The target was the DUF1127 domain-containing protein from Rhodobacterales.

Target sequence: MAYYNDVAQRSDLVERILGTAARLFEAAAERRAQQRIYRTTLTELNALSNRELADLGLHRSELKRVAWESAQDVAA

Starting nanobody, numbered sequentially along its chain: QVQLQESGGGLVQAGGSLRLSCAASGQTDSVNSVGWFRQAPGKEREFVALILWRGTTAYYADSVQGRFTISRDNAETTVYLQMNSLKPEDTAVYYCAASSLYIASNEAEYDYWGQGTQVTVSS

Predicted structure:
């Protein structure tokens, strides 16, 4: 009885630990994807002329914000 | 190898609405944005709107801001342009285009193009 209960409790703990590790790995992967998209988008935006930015309704002062919003939108 | 096909164009009275569709097919893995451009007779093709291919973020030309809405279906195969409060100056051939860049307004940055759909707004 006590031996059987100990095995069941250890199995439950292992499952919780594995679940936590999987969630942490997935969160880290999402963060890396967001950073990659941010850098790519910001590089693209910085290469646009002021005329091209104006056509999009954008000012150069907001490009970091726009790149970050795009990264969060795409990576989510 | 992305194919784009526009539909939904037609004749409408000023103040009216139309919804354009752009169906995308083929290998869209490298597509990061889809946009709409338009060309009126005797004018250069101009940017109208874009949406991120895997998102909801959108950008609009000043001339259509507040009147047009770009969106995409959940299956990520069709992009829509809802055009409200249409004016005679909105008369043009509307083109759907796809780009590997996330955000671009220059037509040279768009790799794939549809054949266009005519929108005519009568006064």
């Amino acid at each position: 009885m006590a031996y059987y209960n100990d095995v069941a409790q250890r199995s439950d703990l292992v499952e919780r630990i594995l679940g936590t590790a999987a969630r942490l790995f997935e969160a880290a992967a999402e963060r890396r994807a967001q950073q990659r998209i941010y850098r790519t988008t910001l590089t693209e935006l910085n290469a646009l002329s002021n005329r091209e930015l104006a056509d999009l309704g954008l000012h150069r002062s907001e490009l970091k914000r726009v790149a970050w919003e795009s990264a969060q939108d795409v990576a989510a | 190898q992305v194919q784009l096909q526009e539909s939904g164009g037609g004749l409408v009275q000023a103040g009216g609405s139309l919804r354009l569709s752009c169906a995308a097919s083929g290998q869209t893995d490298s597509v990061n944005s889809v946009g709409w451009f338009r060309q009126a007779p005797g004018k250069e093709r101009e940017f109208v709107a874009l949406i991120l291919w895997r998102g909801t973020t959108a950008y609009y030309a000043d001339s259509v801001q507040g009147r047009f809405t770009i969106s995409r279906d959940n299956a990520e195969t069709t992009v829509y342009l809802q055009m409200n409060s249409l004016k005679p100056e909105d008369t043009a051939v509307y083109y759907c285009a796809a780009s590997s860049l996330y955000i671009a307004s220059n037509e040279a940055e768009y790799d794939y193009w549809g054949q266009g759909t005519q929108v005519t707004v009568s006064s």

Every structure and binding outcome here was computed, not measured.

The first candidate changed the binder's CDR3, Ser100 to Val and Tyr102 to Phe. Ser100 grazed the target's Glu44, while Tyr102 lay against target Ile37, Thr40 and Val74 and hydrogen-bonded to Glu44 through its backbone. With these edits, predicted binding was far worse than for the parent, the best design so far. No reliable pose emerged, and either the lost ring hydroxyl or the branched valine could have been responsible.

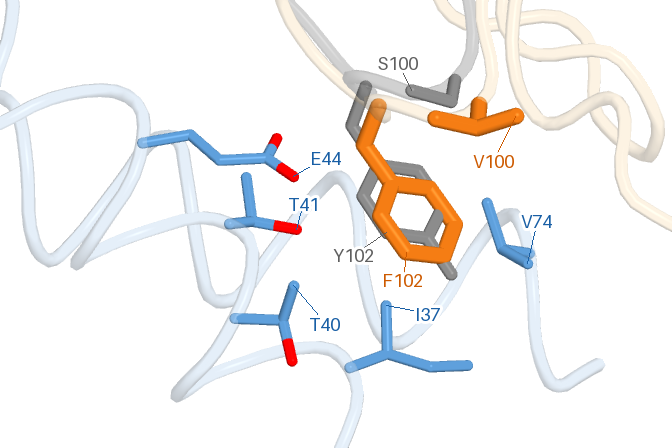
Tyr102 to Phe and Ser100 to Val near target Ile37, Thr40 and Glu44, with old side chains gray, new ones orange and target residues blue. Here and below, any dashes link polar atoms that lie close in one sampled model; only those that persist from model to model count as bonds in the text.

Next came Tyr59 to Gln in CDR2, with Ser100 to Arg. Tyr59 rested on the target's Leu58 and Val66. The prediction was a large regression. The complex could not be placed with confidence; perhaps polar glutamine was a poor cover for those hydrophobic side chains.

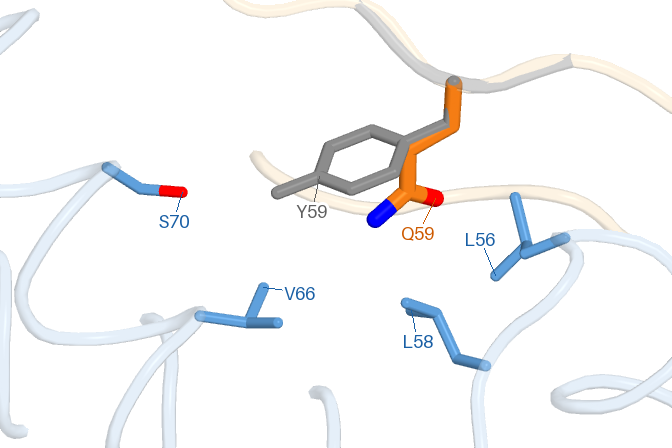
Tyr59 to Gln, overlaid on the parent's pose, near target Leu58 and Val66.

Another candidate took Tyr102 to Leu and Asn106 to Lys, replacing the ring on target Ile37 and a CDR3 hydrogen bond to target Glu52. Scoring suggested much poorer binding. The pose was uncertain. Lysine might have been expected to suit a glutamate, but any benefit was hidden in this pairing.

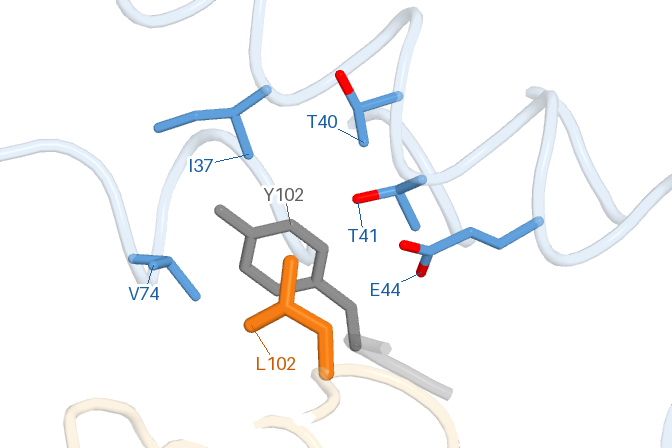
Tyr102 to Leu near target Ile37, Thr40 and Val74.

In CDR2, Leu52 went to Val and Arg54 to Lys. The leucine sat against target Ser70 and Val74, and the arginine brushed Asp73 and Val74. Once these edits were made, the modelled interaction was badly undermined. No dependable pose remained, possibly because valine was too short to reach the target helix.

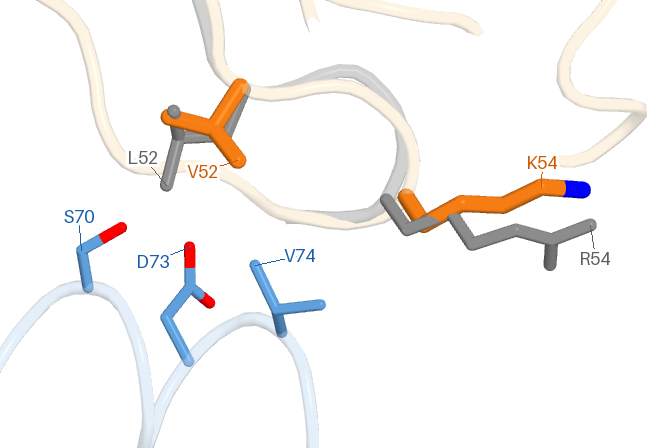
Leu52 to Val and Arg54 to Lys beside target Ser70, Asp73 and Val74.

Arg54 to Leu was then paired with Tyr102 to Asp, altering both residues' approach to target Val74. This binder was expected to bind far worse. Its placement was unresolved, and a charge on a largely nonpolar patch, near the target's acidic Glu44, was a plausible cause.

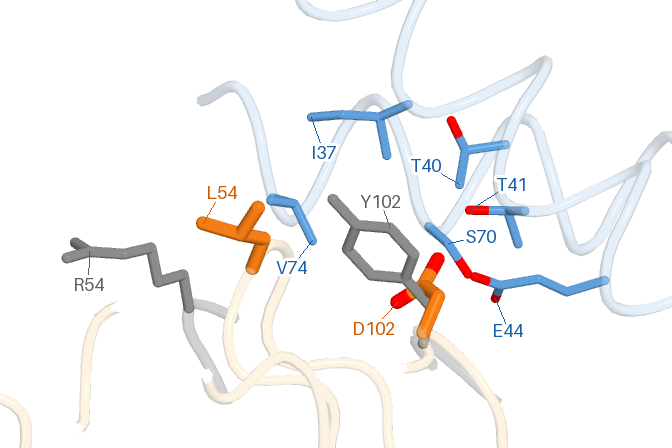
Tyr102 to Asp and Arg54 to Leu, overlaid on the parent's pose, near target Ile37, Glu44 and Val74.

Tyr102 to Leu returned, now with Ser105 to Asp. In CDR3, Ser105 hydrogen-bonded to the backbone of target Glu52 and touched Leu56. The candidate was predicted to fall far behind the parent. There was no trustworthy pose. Aspartate may have been repelled by Glu52, although the shared leucine edit was also suspect.

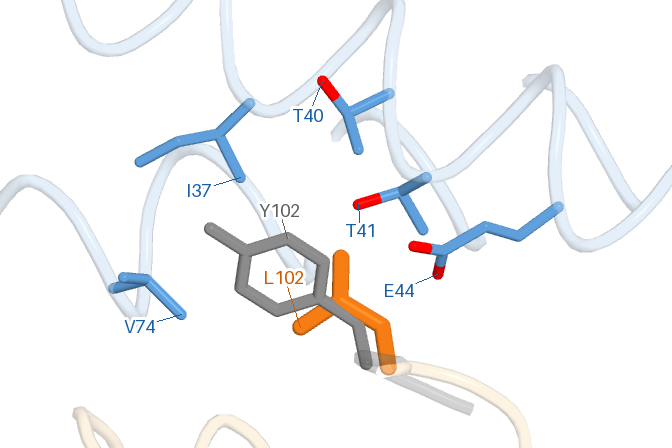
Tyr102 to Leu, overlaid on the parent's pose, near target Ile37, Thr40 and Val74.

The next CDR3 edits were Leu101 to Tyr and Glu109 to Ser. Leu101 leaned on target Glu44, and Glu109 had no lasting contact. Scoring pointed to better binding, so this became the parent. Tyr101 still lay on Glu44, Ser109 stayed clear, and the binder's Asn106 now nestled against target Glu52. A broader ring may have covered Glu44 better, or shedding a negative charge may have helped near this acidic surface.

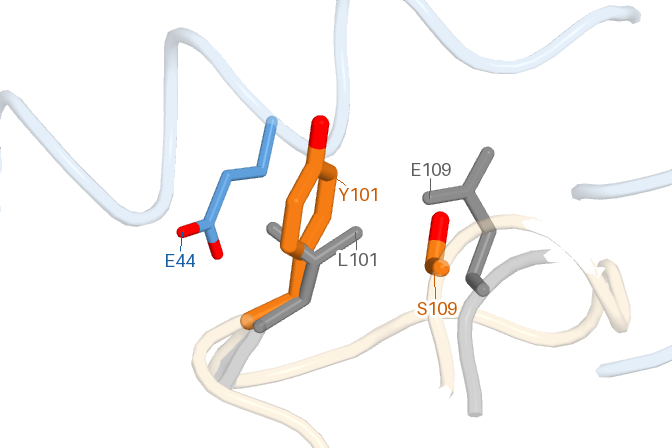
Leu101 to Tyr and Glu109 to Ser, with target Glu44.

On that parent, Arg54 went to Ala and Tyr102 to Phe. Arg54 still skimmed target Asp73 and Val74, and Tyr102 now also reached Thr41. With both edits made, the predicted interaction weakened. Ala54 kept the glancing contacts, and Phe102 kept everything except Thr41. The hydroxyl may have supplied that reach, though losing a positive charge near Asp73 could also have mattered.

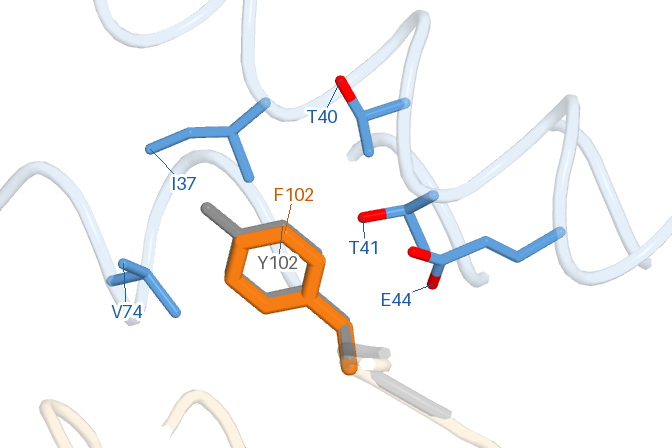
Tyr102 to Phe near target Ile37, Thr40 and Thr41.

Then came Ala104 to Gly and Ser105 to Thr in CDR3. Ala104 lightly touched target Leu48 and Leu56, next to the serine's bond to Glu52. The expected binding was far worse. No convincing pose was found; glycine may have loosened the loop, or threonine's methyl may have crowded it.

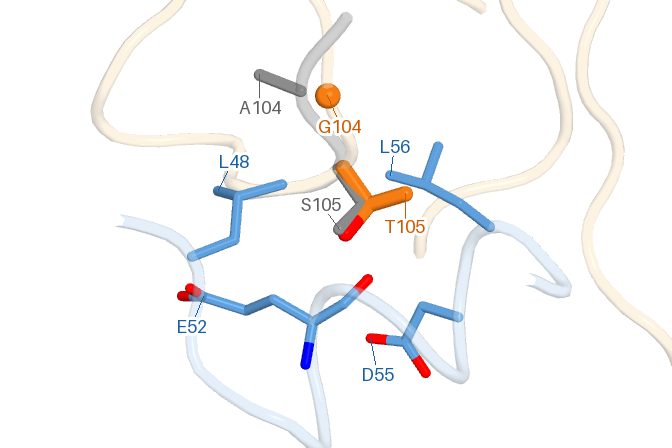
Ser105 to Thr and Ala104 to Gly, overlaid on the parent's pose, near target Leu48, Glu52 and Leu56.

The following candidate combined Thr56 to Tyr with Ala104 to Met, again at the edge of target Leu48. In CDR2, Thr56 held target Asp73 by both backbone and side-chain hydrogen bonds. The prediction was a steep step backward. Met104 settled on Leu48 and the binder's Tyr59 gained a bond to target Ser70, but Tyr56 kept only the backbone bond. The new contacts apparently could not replace threonine's well-placed hydroxyl.

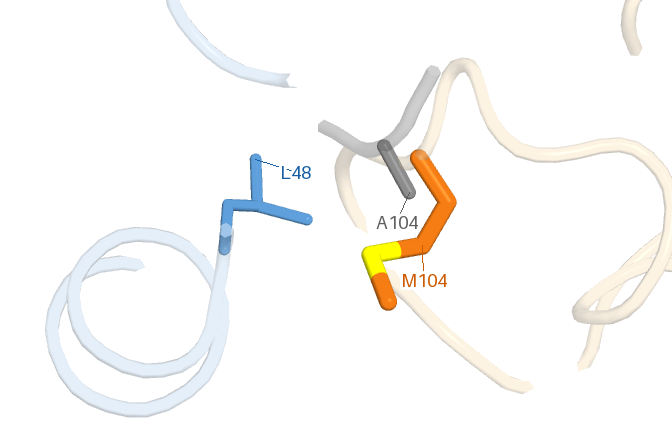
Ala104 to Met beside target Leu48.

Also in CDR2, Ala58 went to Thr and Tyr59 to Phe. The alanine made no regular contact, and the tyrosine covered target Leu58 and Val66. Scoring indicated improved binding, and both edits were carried forward. Thr58 remained off the target and Phe59 kept the same partners, so the contacts did not explain the gain. A purely nonpolar ring may have suited that patch better.

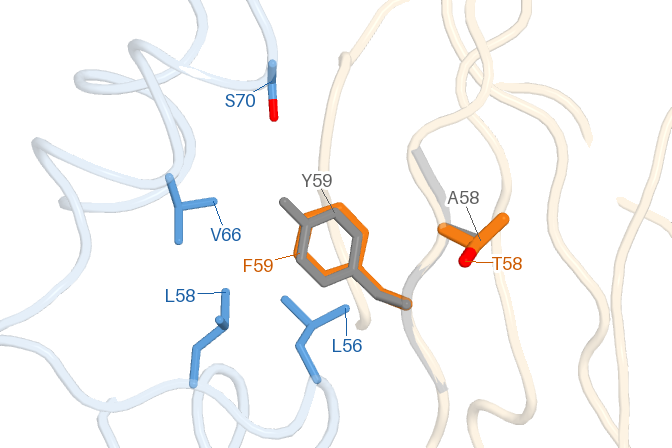
Tyr59 to Phe and Ala58 to Thr near target Leu58 and Val66.

From there, Thr56 to Lys and Phe59 to Gln replaced a hydrogen-bonding partner of target Asp73 and the ring on Leu58 and Val66. The interaction was computed to be much weaker. The binder found no settled position. As with the earlier Gln59, lost hydrophobic cover was plausible, now compounded by losing the threonine.

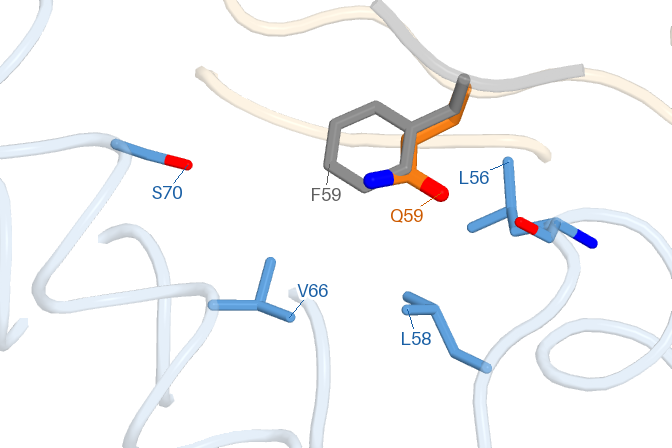
Phe59 to Gln near target Leu58 and Val66.

Next were Thr57 to Pro in CDR2 and Ile103 to Val in CDR3. Thr57 bonded to target Asp73 through backbone and side chain, while Ile103 fitted against Thr41, Leu45 and Leu56. With these in place, the binder was predicted to bind far worse. Its pose was in doubt. Proline lacked both an amide hydrogen and a hydroxyl to offer Asp73, and valine may have underfilled its site.

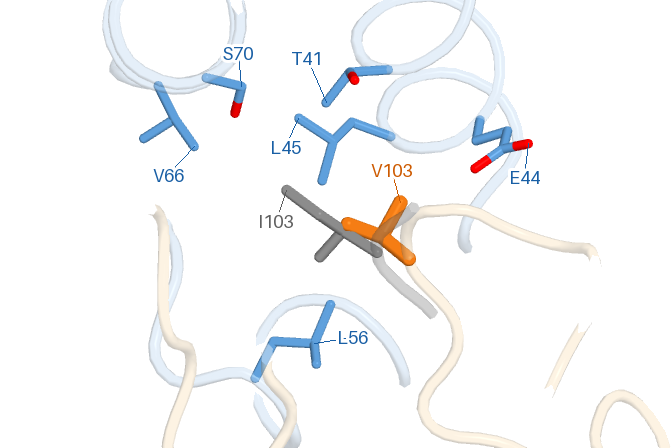
Ile103 to Val near target Thr41, Leu45 and Leu56.

Tyr101 to Glu and Ser105 to Asn changed the residues facing target Glu44 and Glu52, respectively. This was a marked predicted regression. No pose could be trusted. Glutamate probably repelled Glu44, and asparagine may have been too large for serine's place.

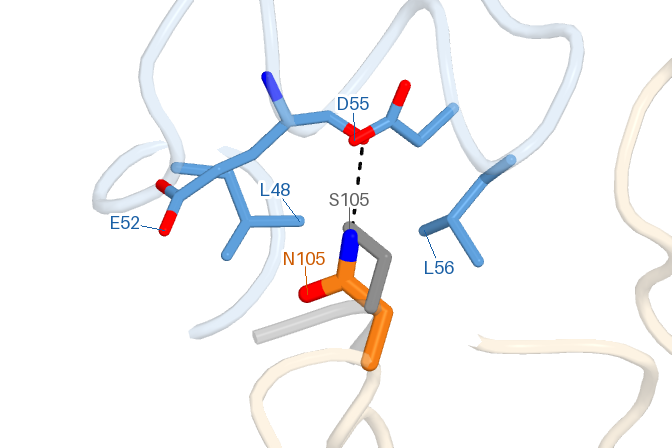
Ser105 to Asn near target Glu52 and Leu56.

Another candidate made Leu52 to Thr and Ser100 to Tyr, where the leucine spanned target Ser70 and Val74 and the serine grazed Glu44. Scoring suggested far poorer binding. Thr52 kept only Val74, and Tyr100 still just skimmed Glu44. The binder gained contacts elsewhere with target Ser70 and Glu44, but its Tyr102 left target Val74 and its Ile103 left target Leu56. Weakened hydrophobic packing was the likely cost.

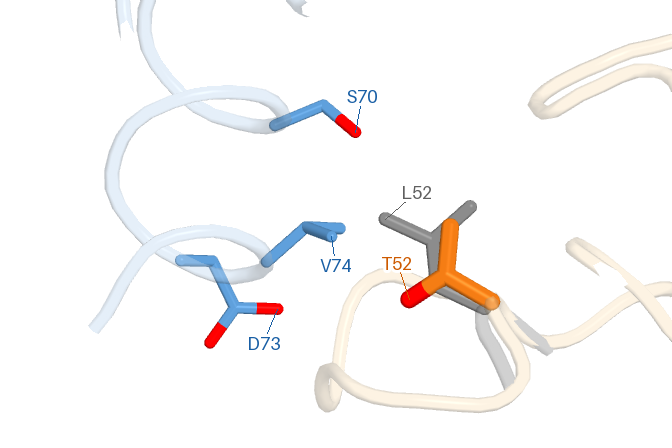
Leu52 to Thr near target Ser70 and Val74.

Thr56 to Arg and Ala104 to Gly altered the binder's hold on target Asp73 and its light touch on Leu48 and Leu56. The modelled interaction was severely undermined. Arg56 merely brushed target Asp73 and Ala75, Gly104 kept its faint contacts, and the pose shifted. The binder's Tyr102 moved to target Leu48 and Glu52, its Leu52 lost Ser70 and Val74, and its Thr57 lost the backbone bond to Asp73. Opposite charge seemed no substitute for threonine's short hydrogen bond.

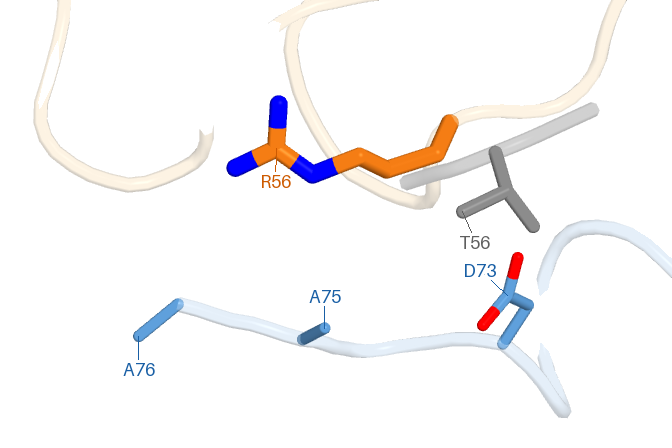
Thr56 to Arg near target Asp73 and Ala75.

The best design overall carried Ala58 to Thr, Tyr59 to Phe, Leu101 to Tyr and Glu109 to Ser. Its modelled interface was confident, and its predicted binding was far better than at the start.

Final sequence: QVQLQESGGGLVQAGGSLRLSCAASGQTDSVNSVGWFRQAPGKEREFVALILWRGTTTFYADSVQGRFTISRDNAETTVYLQMNSLKPEDTAVYYCAASSYYIASNEASYDYWGQGTQVTVSS

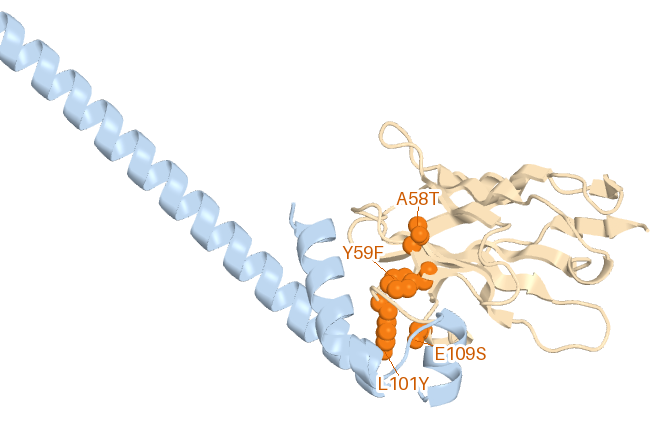
The final complex, with the target pale blue, the binder pale orange and the changed side chains as orange spheres.

Because edits came in pairs, no single one could take the credit or blame. Together, though, the predictions favored hydrophobic cover on the target: binder Phe59 on Leu58 and Val66, Leu52 on Ser70 and Val74, Ile103 on Leu45 and Leu56, and the unedited framework Phe47 on Leu56. They also favored tyrosines at binder positions 101 and 102, the first against target Glu44 and the second across Ile37, Thr40, Thr41 and Val74.

Around that packing, the predictions favored small polar side chains on the binder, with Thr56 and Thr57 bonding to target Asp73, and Ser105 and Asn106 meeting target Glu52. They disfavored candidates that shortened the hydrophobic residues, replaced those hydroxyls with bulky or charged groups, put glycine at binder position 104, or brought acids toward the target's Glu44 and Glu52.